# Fitting a minibinder to a head-tail joining protein

How does one small protein grip a surface that is part oil and part charge? This site, on a head-tail joining protein from Oceanospirillales, sets helices rich in nonpolar side chains beside strands and loops bearing acidic and basic groups. A binder must cover the nonpolar atoms without stranding polar ones away from water.

Target sequence: MTDPFDELDQAVLTAFGQVFEWRADNAAPAPLQGVLRRNVQAAGAFDAVMQTYTELAIPNTFTLQRNDQISKGGERWRVDRKLKDDGSLAKWSLHADRS

Starting binder, a helical minibinder of 90 residues: LEEMLKFYRKKDKGYSKFAKLVKNIIIEEFKKVGIPVDEAEVYFFAFVKLANSEEDLEFLVKEIAESNPYLSEVLSRVGDRISIVKKELN

Modelled complex:
Amino acid sequence: MTDPFDELDQAVLTAFGQVFEWRADNAAPAPLQGVLRRNVQAAGAFDAVMQTYTELAIPNTFTLQRNDQISKGGERWRVDRKLKDDGSLAKWSLHADRS
Amino acid sequence: LEEMLKFYRKKDKGYSKFAKLVKNIIIEEFKKVGIPVDEAEVYFFAFVKLANSEEDLEFLVKEIAESNPYLSEVLSRVGDRISIVKKELN
Repeated sequence: MTDPFDELDQAVLTAFGQVFEWRADNAAPAPLQGVLRRNVQAAGAFDAVMQTYTELAIPNTFTLQRNDQISKGGERWRVDRKLKDDGSLAKWSLHADRS
Repeated sequence: LEEMLKFYRKKDKGYSKFAKLVKNIIIEEFKKVGIPVDEAEVYFFAFVKLANSEEDLEFLVKEIAESNPYLSEVLSRVGDRISIVKKELN
């Protein structure tokens, strides 16, 4: 039986994902496929004006470090922290990189 | 595909009335652009997986509509219909 969690995760990435450049400190850049959301509302704050954050969903086989660089199309972010992991797909918060 | 659909259709969490309405909206709107029911259901399950809550479904669909060039129009309509249903249930 095909693992349905992996199959749905691949459908998520195929349908909604983008390829980003991931660069750990002092490392060569690598491709990273994930789903980026720029305006996720914080828990209990459903006012879109005040408390949103940037979230990147990727397979939980990847482990990012704080301050790793994520970039695409001239935009850059720094990894903040892991928010949750449902057993196959992990969500991470990012900060916009104001360099 | 079909085994994954069987698994997620049987998921024991049970869907609320709101979630079931969202699924039907996706199926109806995707059918208008030629996407079959089974594929539309995969999109629904994908949205549920990405969403942080049922309230987040509306925001997620609208955000994906803005960033997905192939599904932008259909997801925009789905998002608008979710907004209407959300207001009518509350």

Every structure and binding effect described here is a computer prediction, not a measurement. Each trial makes one swap in the running best, which is initially the starting binder.

## Around the target's strands and loops

Trial 1. Is the binder predicted to lose affinity when Asn52 is swapped to Gly?

Result: Yes, predicted affinity is lost. Asn52, in a binder loop, hydrogen bonds to Lys91 on a target strand, whereas glycine only grazes that lysine. Removing the amide probably costs a useful polar contact, and glycine may also loosen the loop. Asn52 stays.

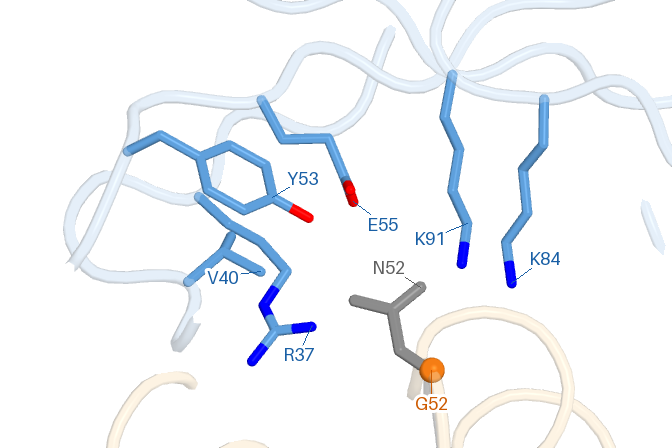
The binder's Asn52 to Gly swap near target Glu55 and Lys91, with the old side chain gray, the new one orange and target residues blue. In every panel, a dashed line is a polar contact in that particular model; the text goes by what most predictions agree on, which may be fewer bonds.

Trial 2. Does swapping the binder's Glu55 to Ala give the target a stronger predicted partner?

Result: No, a roughly equivalent one. Neither residue makes lasting contact with the target from this spot in the binder's fourth helix, so the charge appears dispensable. The running best is unchanged.

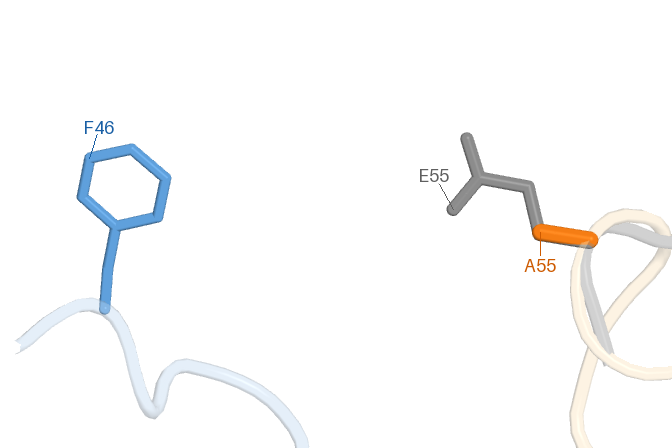
The binder's Glu55 to Ala swap, with target Phe46.

Trial 3. Is the Phe59 to Asn variant expected to bind less well than the running best?

Result: No, about as well. Phe59, also in the fourth helix, rests against target Gln41, while the smaller asparagine just brushes Gln41 and Arg37. A ring lying on a polar side chain may contribute little to begin with. The swap is not carried forward.

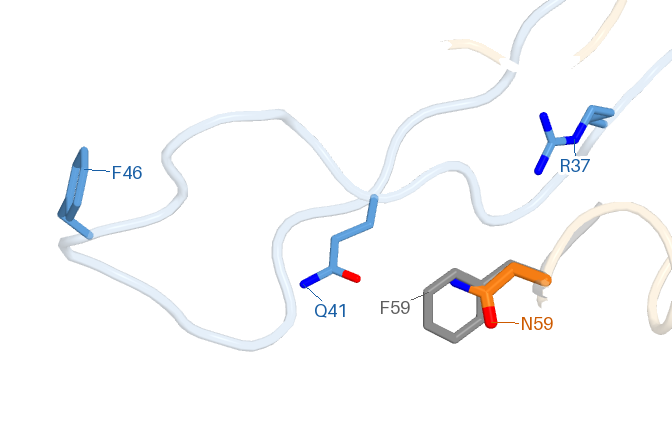
The binder's Phe59 to Asn swap, with target Arg37, Gln41 and Phe46.

## Along the target's helices and their borders

Trial 4. Would Leu50 to Phe be worth keeping for binding?

Result: No, predicted binding declines. Leu50, in the binder's third helix, sits against target Val12, Phe16 and Val35, and its backbone hydrogen bonds to Lys91. Phenylalanine keeps that bond and both valines, trading Phe16 for Ala57 and Leu89. Farther away, the binder's Phe7 and Tyr8 lose touch with target Pro4. The larger ring may shift how the whole binder sits, so reaching more neighbors need not mean fitting better. Leu50 stays.

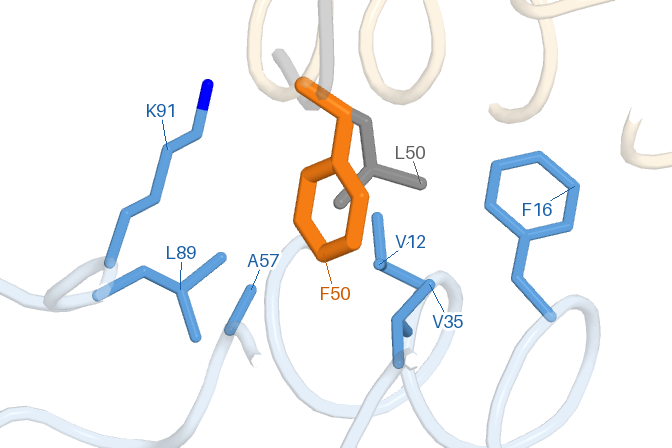
The binder's Leu50 to Phe swap among target Val12, Phe16, Val35, Ala57 and Leu89.

Trial 5. Is Phe7 to Met predicted to be better, worse or a tie?

Result: A tie. From the binder's first helix, both side chains cover target Pro4 and Phe5. Flexible, nonpolar methionine seems an adequate substitute for the ring, although neighboring Tyr8 slips off Pro4. The running best keeps Phe7.

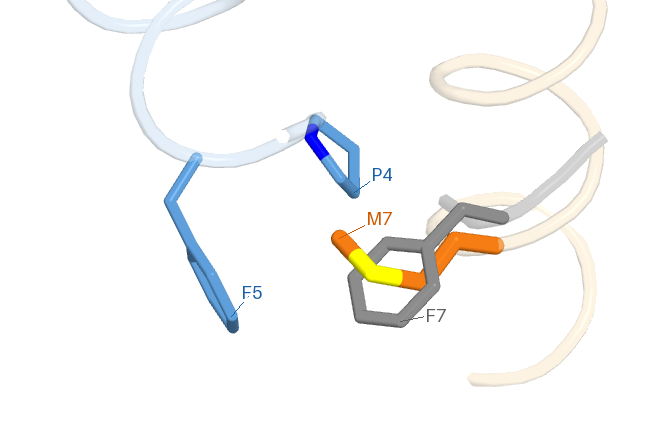
The binder's Phe7 to Met swap beside target Pro4 and Phe5.

Trial 6. Does the Phe47 to Trp variant lose predicted affinity?

Result: Yes, it does. Either ring, projecting from the binder's third helix, meets target Phe16, and the variant even adds a backbone hydrogen bond from binder Lys49 to target Lys91. These contacts do not explain the loss, though the larger indole may be awkward to accommodate. Phe47 stays.

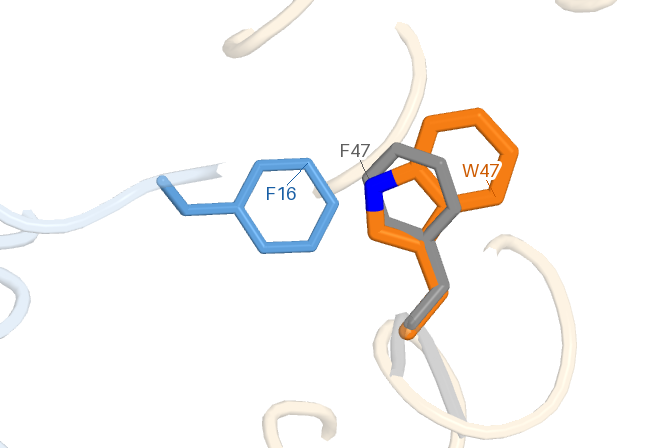
The binder's Phe47 to Trp swap against target Phe16.

Trial 7. Does Tyr8 to Phe make a stronger predicted partner for the target?

Result: Yes, a stronger one. Tyr8, in the binder's first helix, contacts target Pro4 and Leu8. Phenylalanine holds both and also reaches Phe5. The swap removes only a hydroxyl, a group that is costly to bury without a hydrogen-bond partner, so the plain ring probably settles more comfortably into this nonpolar patch. Binder Met4 also gains target Leu8, but it does so in trials 1, 4 and 5 without any improvement. Phe8 joins the running best.

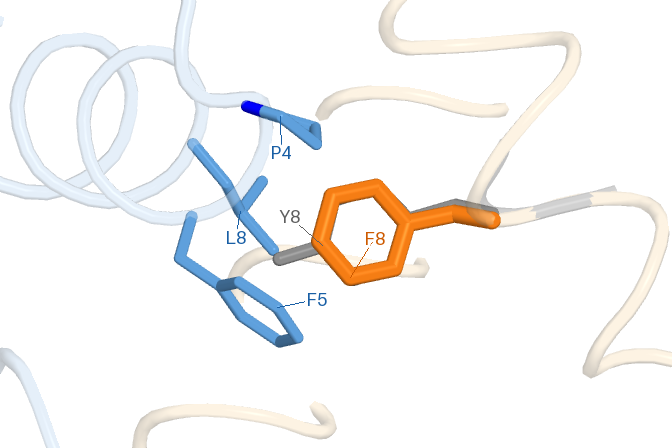
The binder's Tyr8 to Phe swap among target Pro4, Phe5 and Leu8.

Trial 8. Is the Leu1 to Arg variant expected to bind less well than the running best?

Result: No, just about as well. Leu1, at the binder's tip, now only skims target Glu7. Arginine might be expected to pair with that acid, but it forms a backbone hydrogen bond instead, as leucine does in the starting binder. Such a bond needs no particular side chain, which may explain the indifference. Leu1 remains.

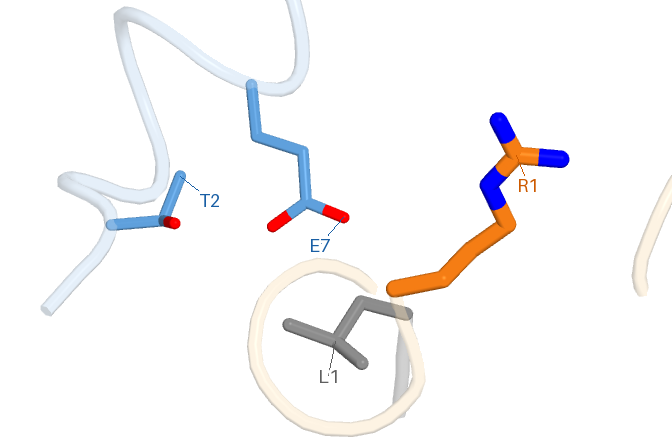
The binder's Leu1 to Arg swap near target Thr2 and Glu7.

Trial 9. If Ile64 to Leu were adopted, would it benefit binding?

Result: Yes, predicted binding improves. Both isomers touch target Phe16 from the binder's fourth helix, but their surroundings differ. Binder Asn68 and Leu71 now meet Phe16, and Lys49 gains a backbone hydrogen bond to target Lys91, while binder Ala46 loses its hold on Val12 and Leu50 on Phe16. Leucine branches farther from the backbone and suits helices better, so it may let the binder settle more favorably around the target's ring. Leu64 is carried forward.

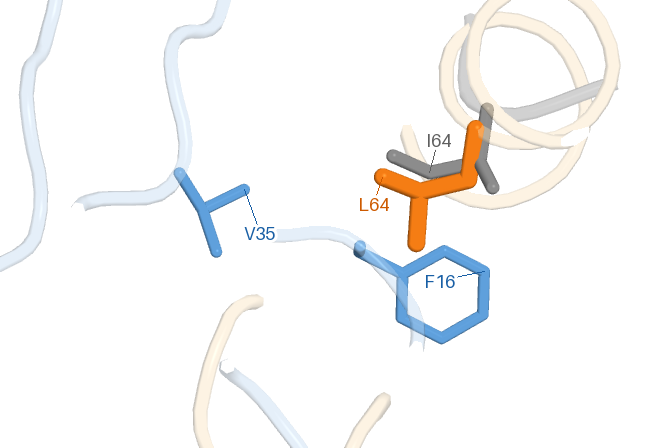
The binder's Ile64 to Leu swap near target Phe16 and Val35.

Trial 10. Better, worse or a tie: what is the prediction for Ala46 to Ile?

Result: Better. In the running best, the methyl of Ala46 in the third helix scarcely reaches target Leu8 and Val12. Isoleucine extends to lie against Ala11, Val12 and Phe16, probably filling space that alanine leaves empty. The gain comes even though the new Lys49 backbone bond and the Leu71 contact from trial 9 disappear. Ile46 joins Phe8 and Leu64 in the running best.

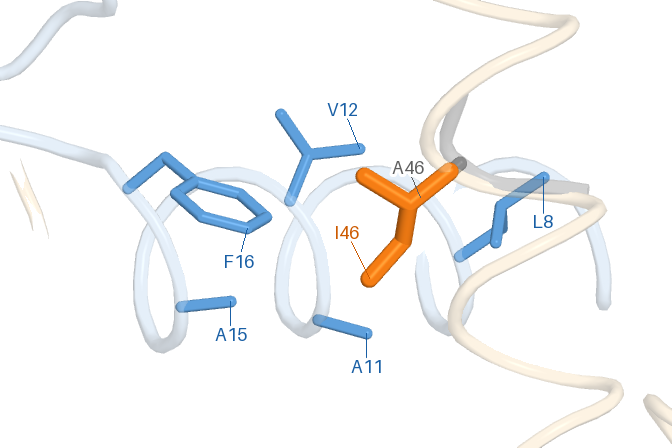
The binder's Ala46 to Ile swap facing target Leu8, Ala11, Val12, Ala15 and Phe16.

Trial 11. Does swapping Ala51 to Ser cost predicted affinity?

Result: No, it is essentially preserved. This binder loop residue hydrogen bonds to target Lys91 through its backbone, which serine does equally well. The Lys49 and Leu71 contacts just lost return with no clear benefit, suggesting that neither is decisive. Ala51 is retained.

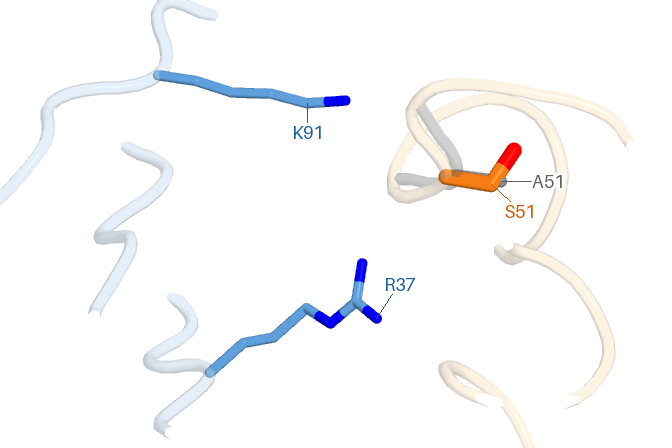
The binder's Ala51 to Ser swap near target Arg37 and Lys91.

Trial 12. Would Phe8 to Ile give the target a stronger predicted partner than the running best?

Result: No, a far weaker one. The binder's Phe8 spans target Pro4, Phe5 and Leu8, whereas isoleucine keeps no stable contact with the target. Binder Met4 also loses Pro4, and Tyr43 loses Ala15. Taken with trial 7, this suggests that the position needs the reach and flat face of a ring as well as nonpolar character. Phe8 stays.

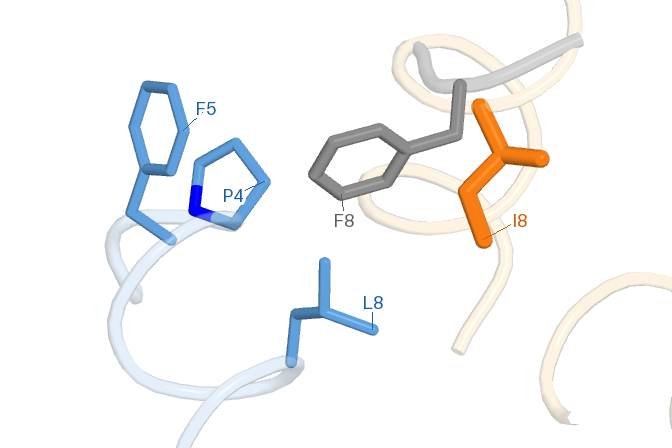
The binder's Phe8 to Ile swap beside target Pro4, Phe5 and Leu8.

Trial 13. Is the Ile46 to Val variant expected to bind less well than the running best?

Result: Yes, less well. Valine touches the same target residues, Ala11, Val12 and Phe16, so the pattern of contacts does not account for the difference. Being one carbon shorter, it may fill the space less snugly, which agrees with isoleucine also outperforming alanine. Ile46 stays.

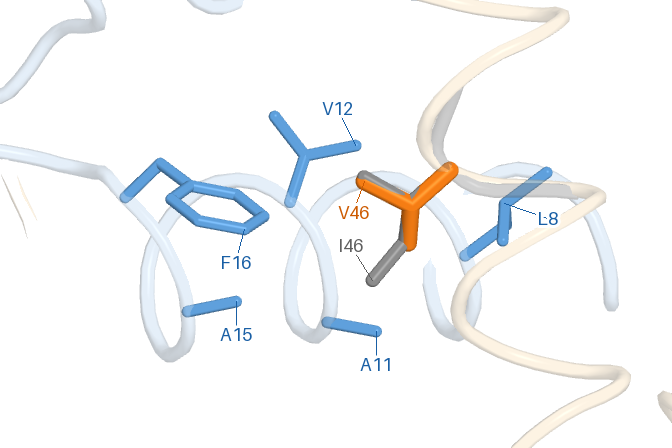
The binder's Ile46 to Val swap facing target Ala11, Val12 and Phe16.

## Arg37, the Val12 patch and the binder's second helix

Trial 14. Would Leu60 to Glu be worth adopting for binding?

Result: No, predicted binding declines. Leu60, in the binder's fourth helix, lies against target Arg37, which already forms salt bridges with binder Asp56 and Glu63. Glutamate makes its own bridge to Arg37, but the existing ones vanish along with the leucine packing. New contacts from binder Phe59 to target Asn39 and Val40, and a backbone bond from Leu50 to Arg37, do not compensate. The added acid probably competes for an arginine that is already well partnered. Leu60 stays.

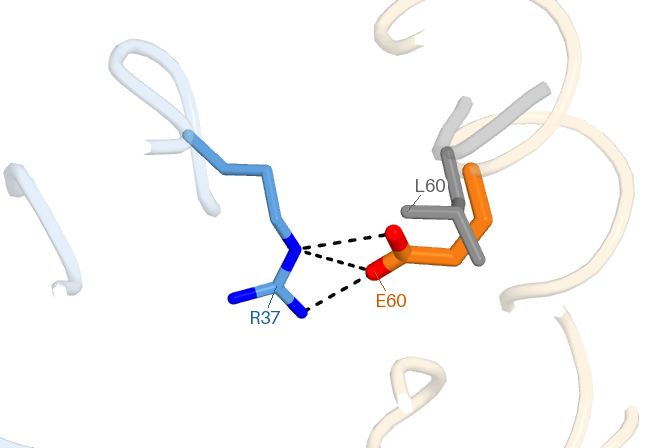
The binder's Leu60 to Glu swap beside target Arg37.

Trial 15. Should Leu50 to Glu be tagged better, worse or a tie for predicted binding?

Result: Worse, by a wide margin. The binder's Leu50 covers target Val12 and Val35. Glutamate keeps Val12 and the backbone bond to Lys91, but loses Val35 and brings a negative charge close to target Asp9 and Asp86. Binder Lys49 also leaves Leu89, and Ala51 loses its bond to Lys91. Charge repulsion and the cost of burying a carboxylate are likely causes. Leu50 stays, having outperformed both a larger and a charged replacement.

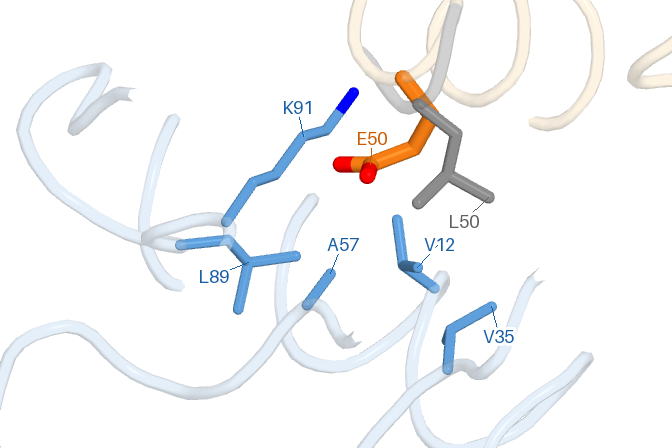
The binder's Leu50 to Glu swap among target Val12, Val35, Leu89 and Lys91.

Trial 16. Does the Ile26 to Leu variant lose predicted affinity?

Result: No, it is about preserved. Neither residue engages the target from the binder's second helix. Contacts shuffle elsewhere, with binder Tyr43 leaving target Ala15 and Phe16 as Ile46 and Leu50 respectively pick them up, to little net effect. The running best keeps Ile26.

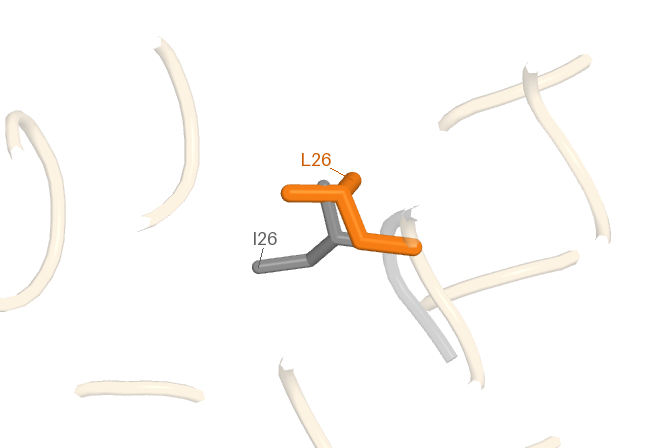
The binder's Ile26 to Leu swap, with no target residue close enough to draw.

## The interface as a whole

The overall best design carries Tyr8 to Phe, Ile64 to Leu and Ala46 to Ile. It is predicted to bind far better than the starting binder, and its interface is modelled with confidence.

Final binder: LEEMLKFFRKKDKGYSKFAKLVKNIIIEEFKKVGIPVDEAEVYFFIFVKLANSEEDLEFLVKELAESNPYLSEVLSRVGDRISIVKKELN

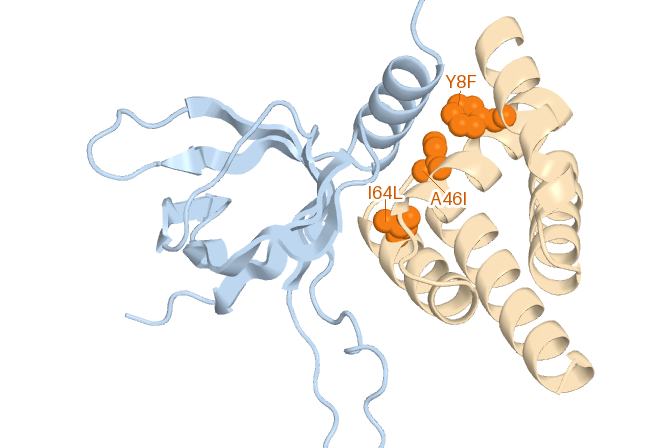
The final complex, with the target pale blue, the binder pale orange and the side chains that differ from the start as orange spheres.

The predictions favor closely fitted nonpolar side chains along the target's helices. Target Pro4, Phe5 and Leu8 are best served by phenylalanine at binder position 8, with Met4 and either phenylalanine or methionine at 7 alongside. The stretch from target Ala11 to Phe16 favors isoleucine at 46, phenylalanine at 47 and leucine at 64, while leucine at 50 suits Val12 and Val35.

Around that core, the predictions favor keeping binder Asn52 for target Lys91, and Leu60 against target Arg37 with Asp56 and Glu63 supplying the opposite charge. Binder Lys49 pairs with target Asp9 and Asp86, though no swap tests its importance. Binder positions 1, 26, 51, 55 and 59 tolerate the replacements tried.

The modelled outcomes argue against extra bulk at 47 or 50, smaller side chains at 46, a hydroxyl on the ring or isoleucine in its place at 8, and glycine at 52. They also disfavor an acid at 60, beside an already paired arginine, and especially at 50, where it would cover nonpolar surface close to the target's own acids.